# Shaping a nanobody against a putative endonuclease

The target, a putative endonuclease from Flavobacteriales, offers a surface where aromatic rings and aliphatic side chains lie among charged groups and exposed backbone. A binder has to cover the greasy parts without stranding the polar ones. The binder here is a nanobody, and each variant is compared with the incumbent, the best design so far. All structures and outcomes are computed, and none has been tested in the laboratory.

Target sequence: MIEFSEGIYTFYVYILTNKRKTVLYTGITNNLHKRLFQHSTKQNENSFTAKYNVEFLIYYEKFGWIHKAIERENEIKNFSRSKKLKLIRCTNPNLDFWNYLFEM

Starting nanobody: QVQLVESGGGLVRPGGSLRLSCAASGSISSMLAMGWYRQAPGKQRELVARIVRDGRIYYADSVKGRFTISRDNAKNAVYLQMNSLKPEDTAVYYCNALADGDPPKNYWGQGTQVTVSS

This is the structural model for those sequences.
């Protein structure tokens, strides 16, 4: 797959988990490939995601405007765990790791 | 809307072979990934095999070397060749397609039963 040049979409709101799927992390980026690489290599070793090995992508939404992405990120961050899982499972019921969509 | 219809399941003895087929109502060449999952009684649904749009293929460790996934864009179909079948392969097998979207969309078939029994 072509790495992440979508023409009209430049921002991602995404949710990561650890291998055991016990932790959820919500983030925002303009380059999900680079961000996932940063998480997998723990480039900020003091971050929450580095401490808990939170590197596996299970959800994302694409946006053309940063203010919509920020608004959505804030909304999702305020969800309870069960509400986040309900959101994710509507499209990713098995909580499959989607990192492969952003490799190569 | 994408509809997926599986066929090719059945009863087979250990060591036997089956070929599952999945017919799609939409073009499979545009999907981000297609694959096969299975669910045994009392277990969670698990990935068996995946083929990504760019051609990369992934298999569960339990089926590597025995199962082969393939895609035929001209026939708009995805296949799972299952060789050297074991009783532990007994499950309902589901075809799956992951379409691009915001968020991506998963489509599932109705499932086909595979039973491996002496």

Residues are numbered sequentially along each chain, not by an antibody scheme.

1. Does the variant with D54V, D100W and N106H show enhanced affinity over the starting design? Prediction: no, greatly diminished. In the starting binder, Asp54 of CDR2 rests against target Met104. In CDR3, Asp100 forms a salt bridge with target Lys62, and Asn106 hydrogen-bonds to the backbone of target Thr91. The variant cannot be placed reliably. Tryptophan cannot keep that salt bridge, but the blame could lie with any of the edits.

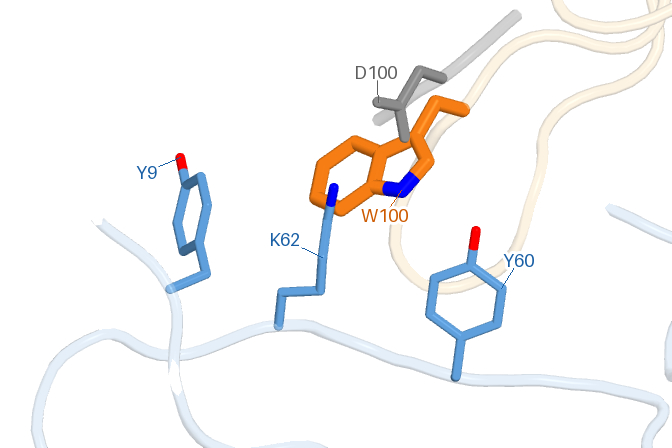
D100W laid onto the earlier pose near target Tyr9, Tyr60 and Lys62, with the old side chain gray, the new one orange and target residues blue. Here and below, any dashes link polar atoms that lie close in one sampled model; the discussion ignores those that don't recur across predictions.

2. If you tried N106G alone, what outcome for binding would you anticipate? Prediction: an improvement. Glycine replaces asparagine's hydrogen bond to target Thr91 with a backbone-to-backbone one, perhaps because losing the side chain lets CDR3 settle closer. Binder Lys105 now meets Thr91 too, and framework Trp108 meets target Asn94, although binder Tyr37 lets go of target Asp96 and binder Asp54 leaves target Met104. This variant becomes the incumbent.

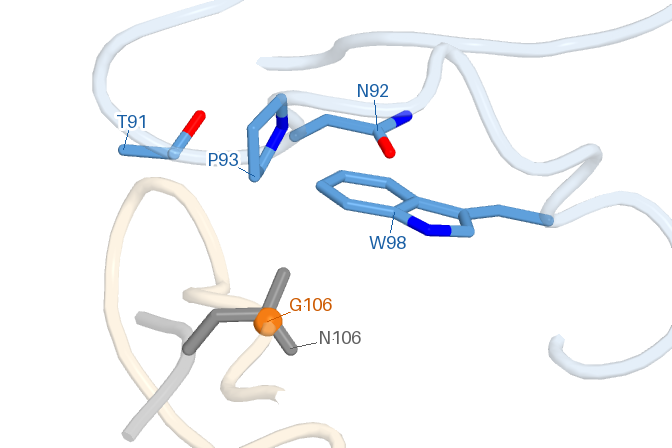
N106G beside target Thr91, Asn92, Pro93 and Trp98.

3. What would you expect if R56E, P103Q and P104A were applied together? Prediction: expect much weaker binding. Arg56 in CDR2 hydrogen-bonds to the backbone of target Tyr100 and pairs with target Glu103. In CDR3, Pro103 lies against target Tyr59 and Thr91, and Pro104 against target Tyr60 and Trp98. No dependable binding mode emerges. The charge reversal could repel Glu103, and removing the prolines could loosen the loop, but these effects cannot be separated.

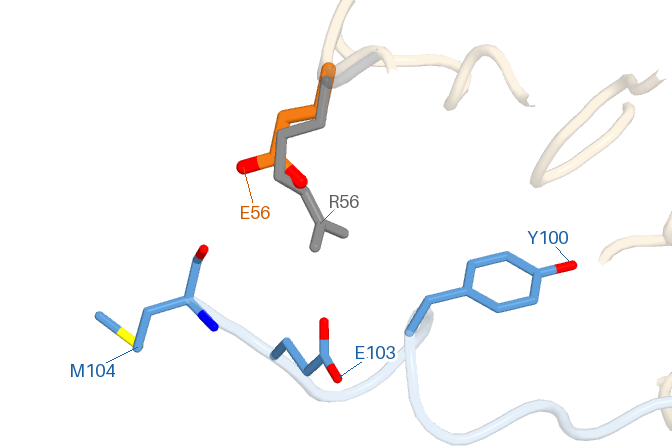
R56E laid onto the earlier pose near target Tyr100, Glu103 and Met104.

4. Is the interaction likely to be reinforced by K105S? Prediction: no, likely severely undermined. Lys105 in CDR3 leans on target Thr91, and with serine the binder's placement becomes uncertain. Serine lacks both the long hydrocarbon stem and the charge of lysine, though this modest contact hardly explains so large a drop.

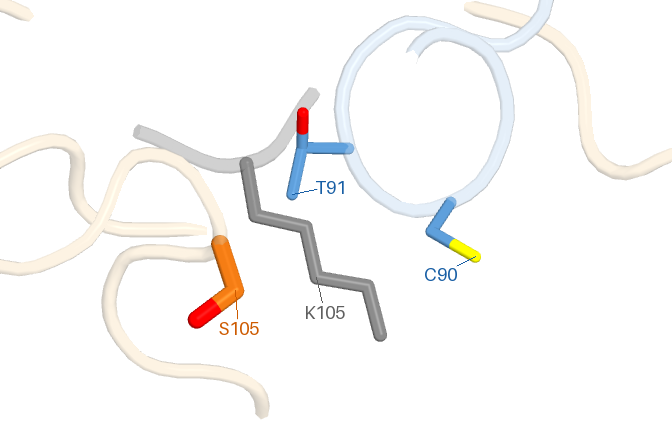
K105S beside target Cys90 and Thr91.

5. Does the variant with L32D, R50V and D102A show enhanced affinity? Prediction: no, sharply diminished. Leu32 in CDR1 touches target Leu101, Arg50 in CDR2 lies along target Tyr100, and Asp102 in CDR3 contacts target Lys62 and hydrogen-bonds to its backbone. The model finds no convincing complex. A carboxylate facing leucine and the loss of a hydrogen-bonding side chain are both plausible liabilities, but no edit is isolated here.

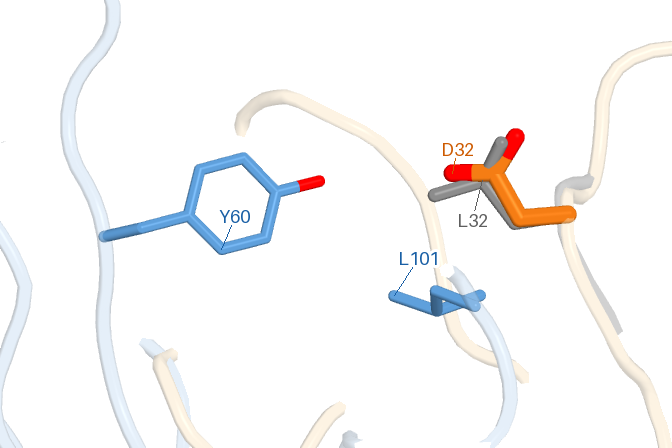
L32D laid onto the earlier pose near target Tyr60 and Leu101.

6. If you tried R50G, what outcome would you anticipate? Prediction: a decline. Arginine's long side chain covers part of target Tyr100, which glycine only grazes. Binder Leu47 picks up contact with that ring and a few other contacts form, but binder Lys105 and Trp108 lose target Thr91 and Asn94. The ring seems to benefit from a substantial partner at position 50.

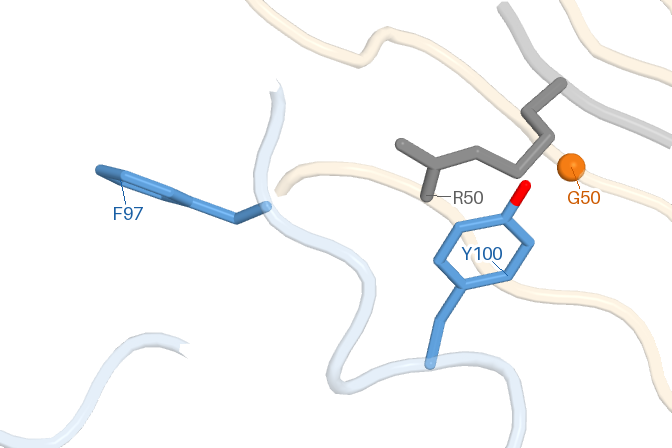
R50G beside target Phe97 and Tyr100.

7. What would you expect from L98D? Prediction: expect far weaker binding. Leu98 in CDR3 nestles against target Trp98 and Leu101, and the aspartate variant has no trustworthy fit. Burying a carboxylate between these hydrophobic side chains would strip away its water without supplying a countercharge, which probably explains the result.

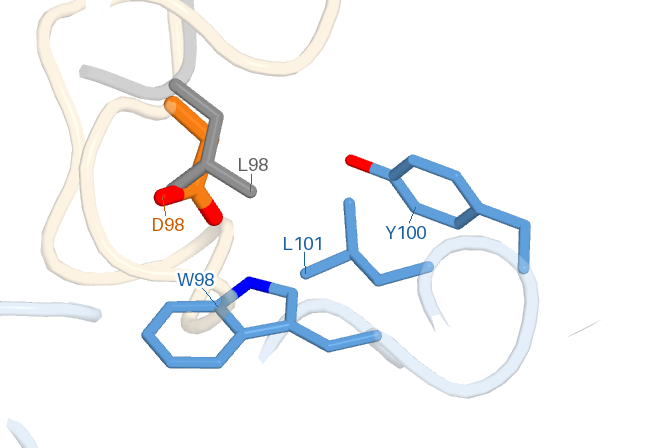
L98D laid onto the earlier pose near target Trp98, Tyr100 and Leu101.

8. Is the interaction likely to be reinforced by V52I, I57L and D102S together? Prediction: yes, likely reinforced. In CDR2, Ile52 touches target Tyr100 as valine did, while position 57 makes no lasting contact before or after. In CDR3, Ser102 keeps aspartate's contact with target Lys62, including the hydrogen bond to its backbone. Binder Asp100 also regains the salt bridge to Lys62 seen at the start. Removing a neighboring negative charge may help that pairing, but the credit belongs to the set, and all three edits carry forward.

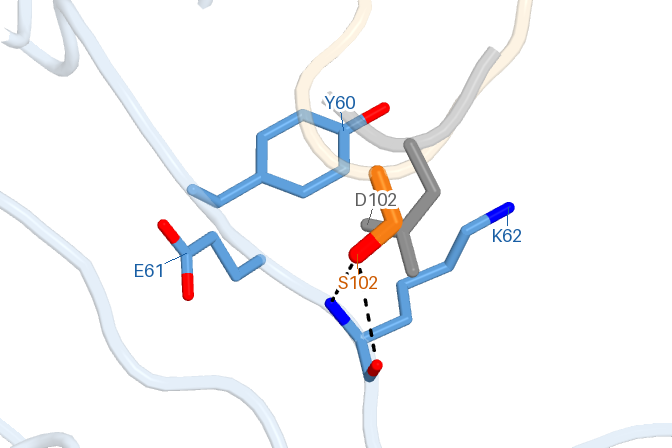
D102S beside target Tyr60, Glu61 and Lys62.

9. Does the M34L variant show enhanced affinity over the incumbent? Prediction: yes, enhanced. Neither methionine nor leucine at this CDR1 position stays in touch with the target, but nearby binder Leu32 gains a contact with target Phe4. The effect is presumably indirect, perhaps through the way the loop is supported. M34L joins the incumbent.

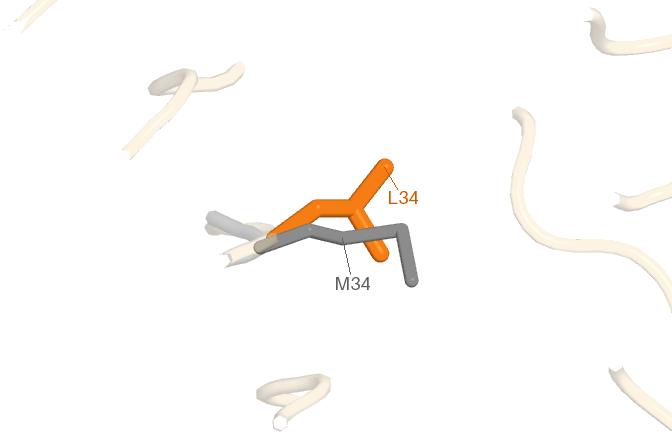
M34L, with no target residue close enough to be drawn.

10. If you tried R56P, what outcome would you anticipate? Prediction: a decline. Proline rests against target Met104 but cannot donate arginine's hydrogen bond to the backbone of target Tyr100. Binder Ile52 and Arg53 also lose the contacts they have by now made with target Ile2, and binder Leu32 leaves target Phe4. The missing donor and a constrained CDR2 backbone may both contribute.

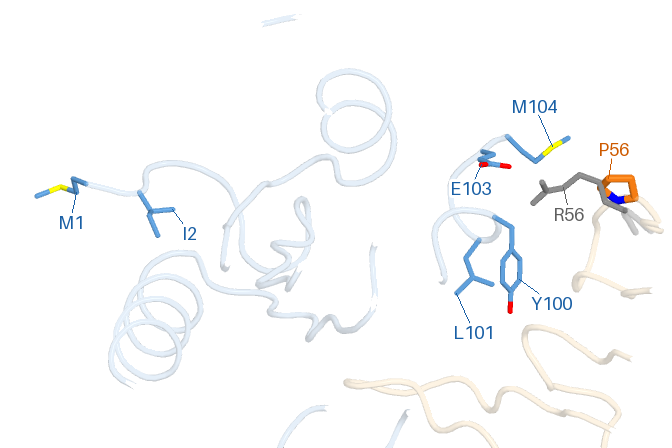
R56P near target Met1, Ile2, Tyr100, Leu101, Glu103 and Met104.

11. What would you expect from I52F? Prediction: expect much weaker binding. Binder Ile52 spans target Ile2 and Tyr100, whereas phenylalanine keeps only Tyr100. Binder Ala33 loses Tyr100, and binder Leu32 and Arg53 lose target Phe4 and Ile2, while binder Trp108 gains a hydrogen bond to target Asp96. The ring may be too bulky, pushing its neighbors off the surface.

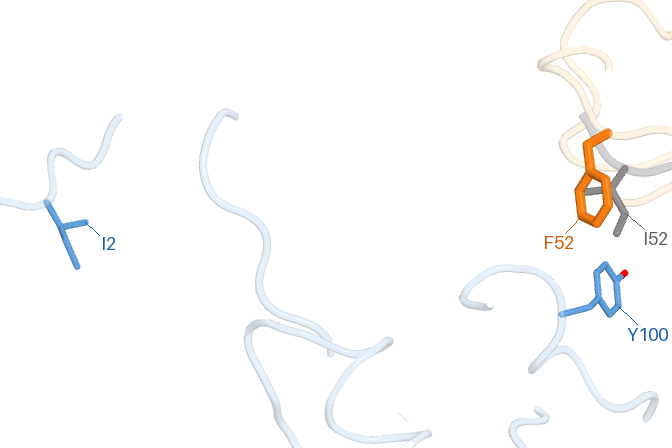
I52F beside target Ile2 and Tyr100.

12. Is the interaction likely to be reinforced by P104S? Prediction: no, likely badly undermined. Binder Pro104 sits against the rings of target Tyr60 and Trp98, and the serine variant finds no credible position on the target. Proline offers a nonpolar face and restrains CDR3, and a small, flexible, polar residue probably gives up both advantages.

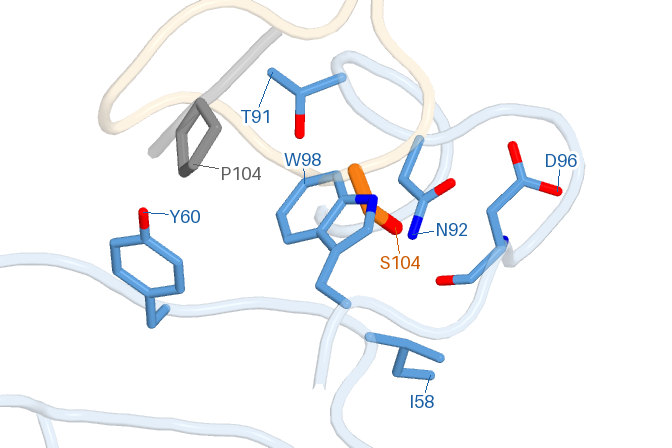
P104S laid onto the earlier pose near target Tyr60, Thr91, Asp96 and Trp98.

13. Does the G106L variant show enhanced affinity? Prediction: no, diminished. Leucine only brushes target Thr91 and Pro93, and glycine's backbone hydrogen bond to Thr91 disappears. Binder Pro104 bonds to Thr91 instead and binder Ser102 reaches target Glu61, but contacts with target Ile2 and Phe4 are lost. Since glycine also outperforms asparagine, a side chain here seems to obstruct close approach.

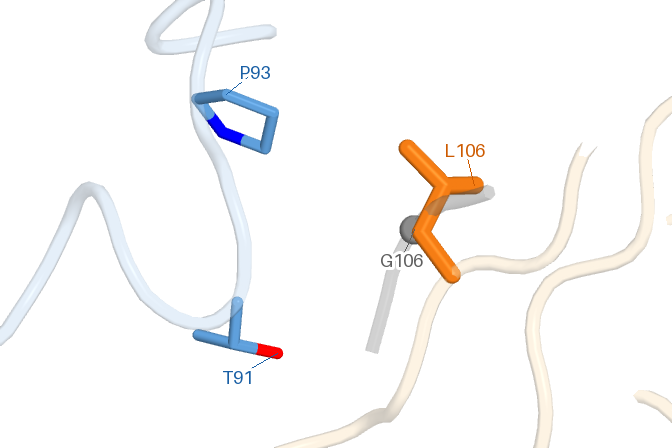
G106L beside target Thr91 and Pro93.

14. If you tried I52P, what outcome would you anticipate? Prediction: a decline. Proline keeps contact with target Tyr100 but not target Ile2, which binder Arg53 and Asp54 also leave. Binder Leu32 loses target Phe4, while binder Tyr37 gains a hydrogen bond to target Asp96. Proline's restricted backbone may distort the start of CDR2.

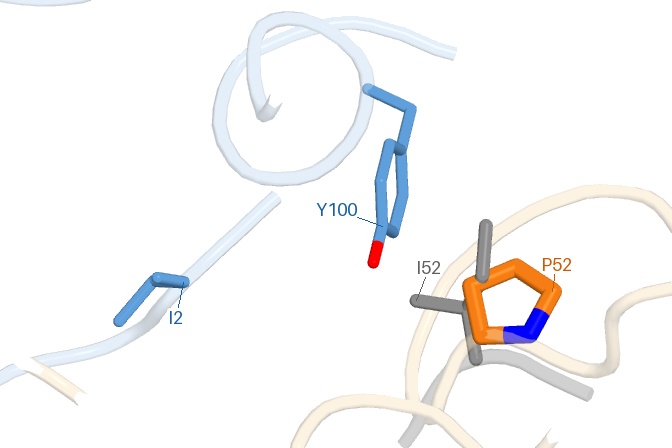
I52P beside target Ile2 and Tyr100.

15. What would you expect from I52V? Prediction: expect roughly unchanged binding. The original valine holds target Tyr100 but misses target Ile2. Binder Arg53 loses Ile2 as well, binder Leu32 loses target Phe4, and binder Asp54 drops a hydrogen bond to the backbone of target Met1. These N-terminal contacts thus appear dispensable, so their loss alone is unlikely to explain the earlier declines. The incumbent keeps Ile52.

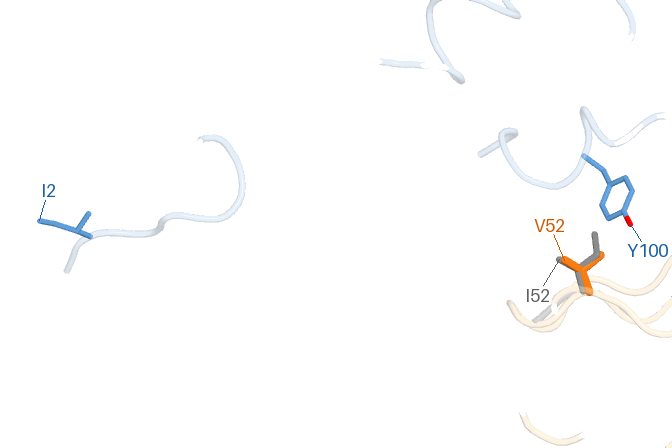
I52V beside target Ile2 and Tyr100.

16. Is the interaction likely to be reinforced by K105W? Prediction: no, likely greatly undermined. Tryptophan replaces the lysine lying against target Thr91, and the modelled complex becomes unreliable. With both a smaller and a bulkier replacement faring poorly, lysine's charge or slender shape may matter, though the contacts do not say which.

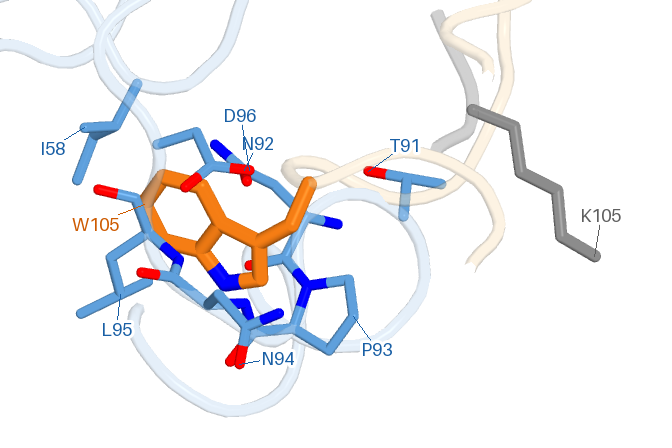
K105W laid onto the earlier pose near target Thr91, Pro93, Asn94 and Asp96.

The best design is the one from variant 9, carrying M34L, V52I, I57L, D102S and N106G. It is predicted to bind far better than the start, with a confidently modelled interface.

Final nanobody: QVQLVESGGGLVRPGGSLRLSCAASGSISSMLALGWYRQAPGKQRELVARIIRDGRLYYADSVKGRFTISRDNAKNAVYLQMNSLKPEDTAVYYCNALADGSPPKGYWGQGTQVTVSS

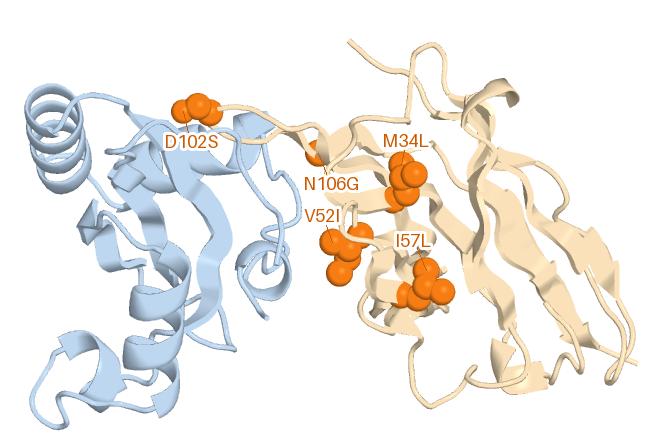
The whole final complex, with the target pale blue, the binder pale orange and side chains that differ from the start as orange spheres.

What does this target want? The predictions favor nonpolar cover for target Tyr60, Trp98 and Leu101, supplied by binder Leu98 and Pro104, with Leu32 and Pro103 alongside. Around target Tyr100, they favor a long Arg50, a compact branched isoleucine or valine at binder position 52, and Arg56 as a donor to the target's backbone. At target Thr91, they favor binder Lys105 followed by glycine, which permits a backbone hydrogen bond. Leucine at binder position 34 appears to help from behind the interface.

In the best model, binder Asp100 and Ser102 engage target Lys62 and framework Arg45 pairs with target Asp96, though none of these is tested alone. The predictions argue against an acid at binder position 98, serine at 104, an aromatic ring or proline at 52, glycine at 50, proline at 56, bulk at 106, and trading Lys105 for serine or tryptophan.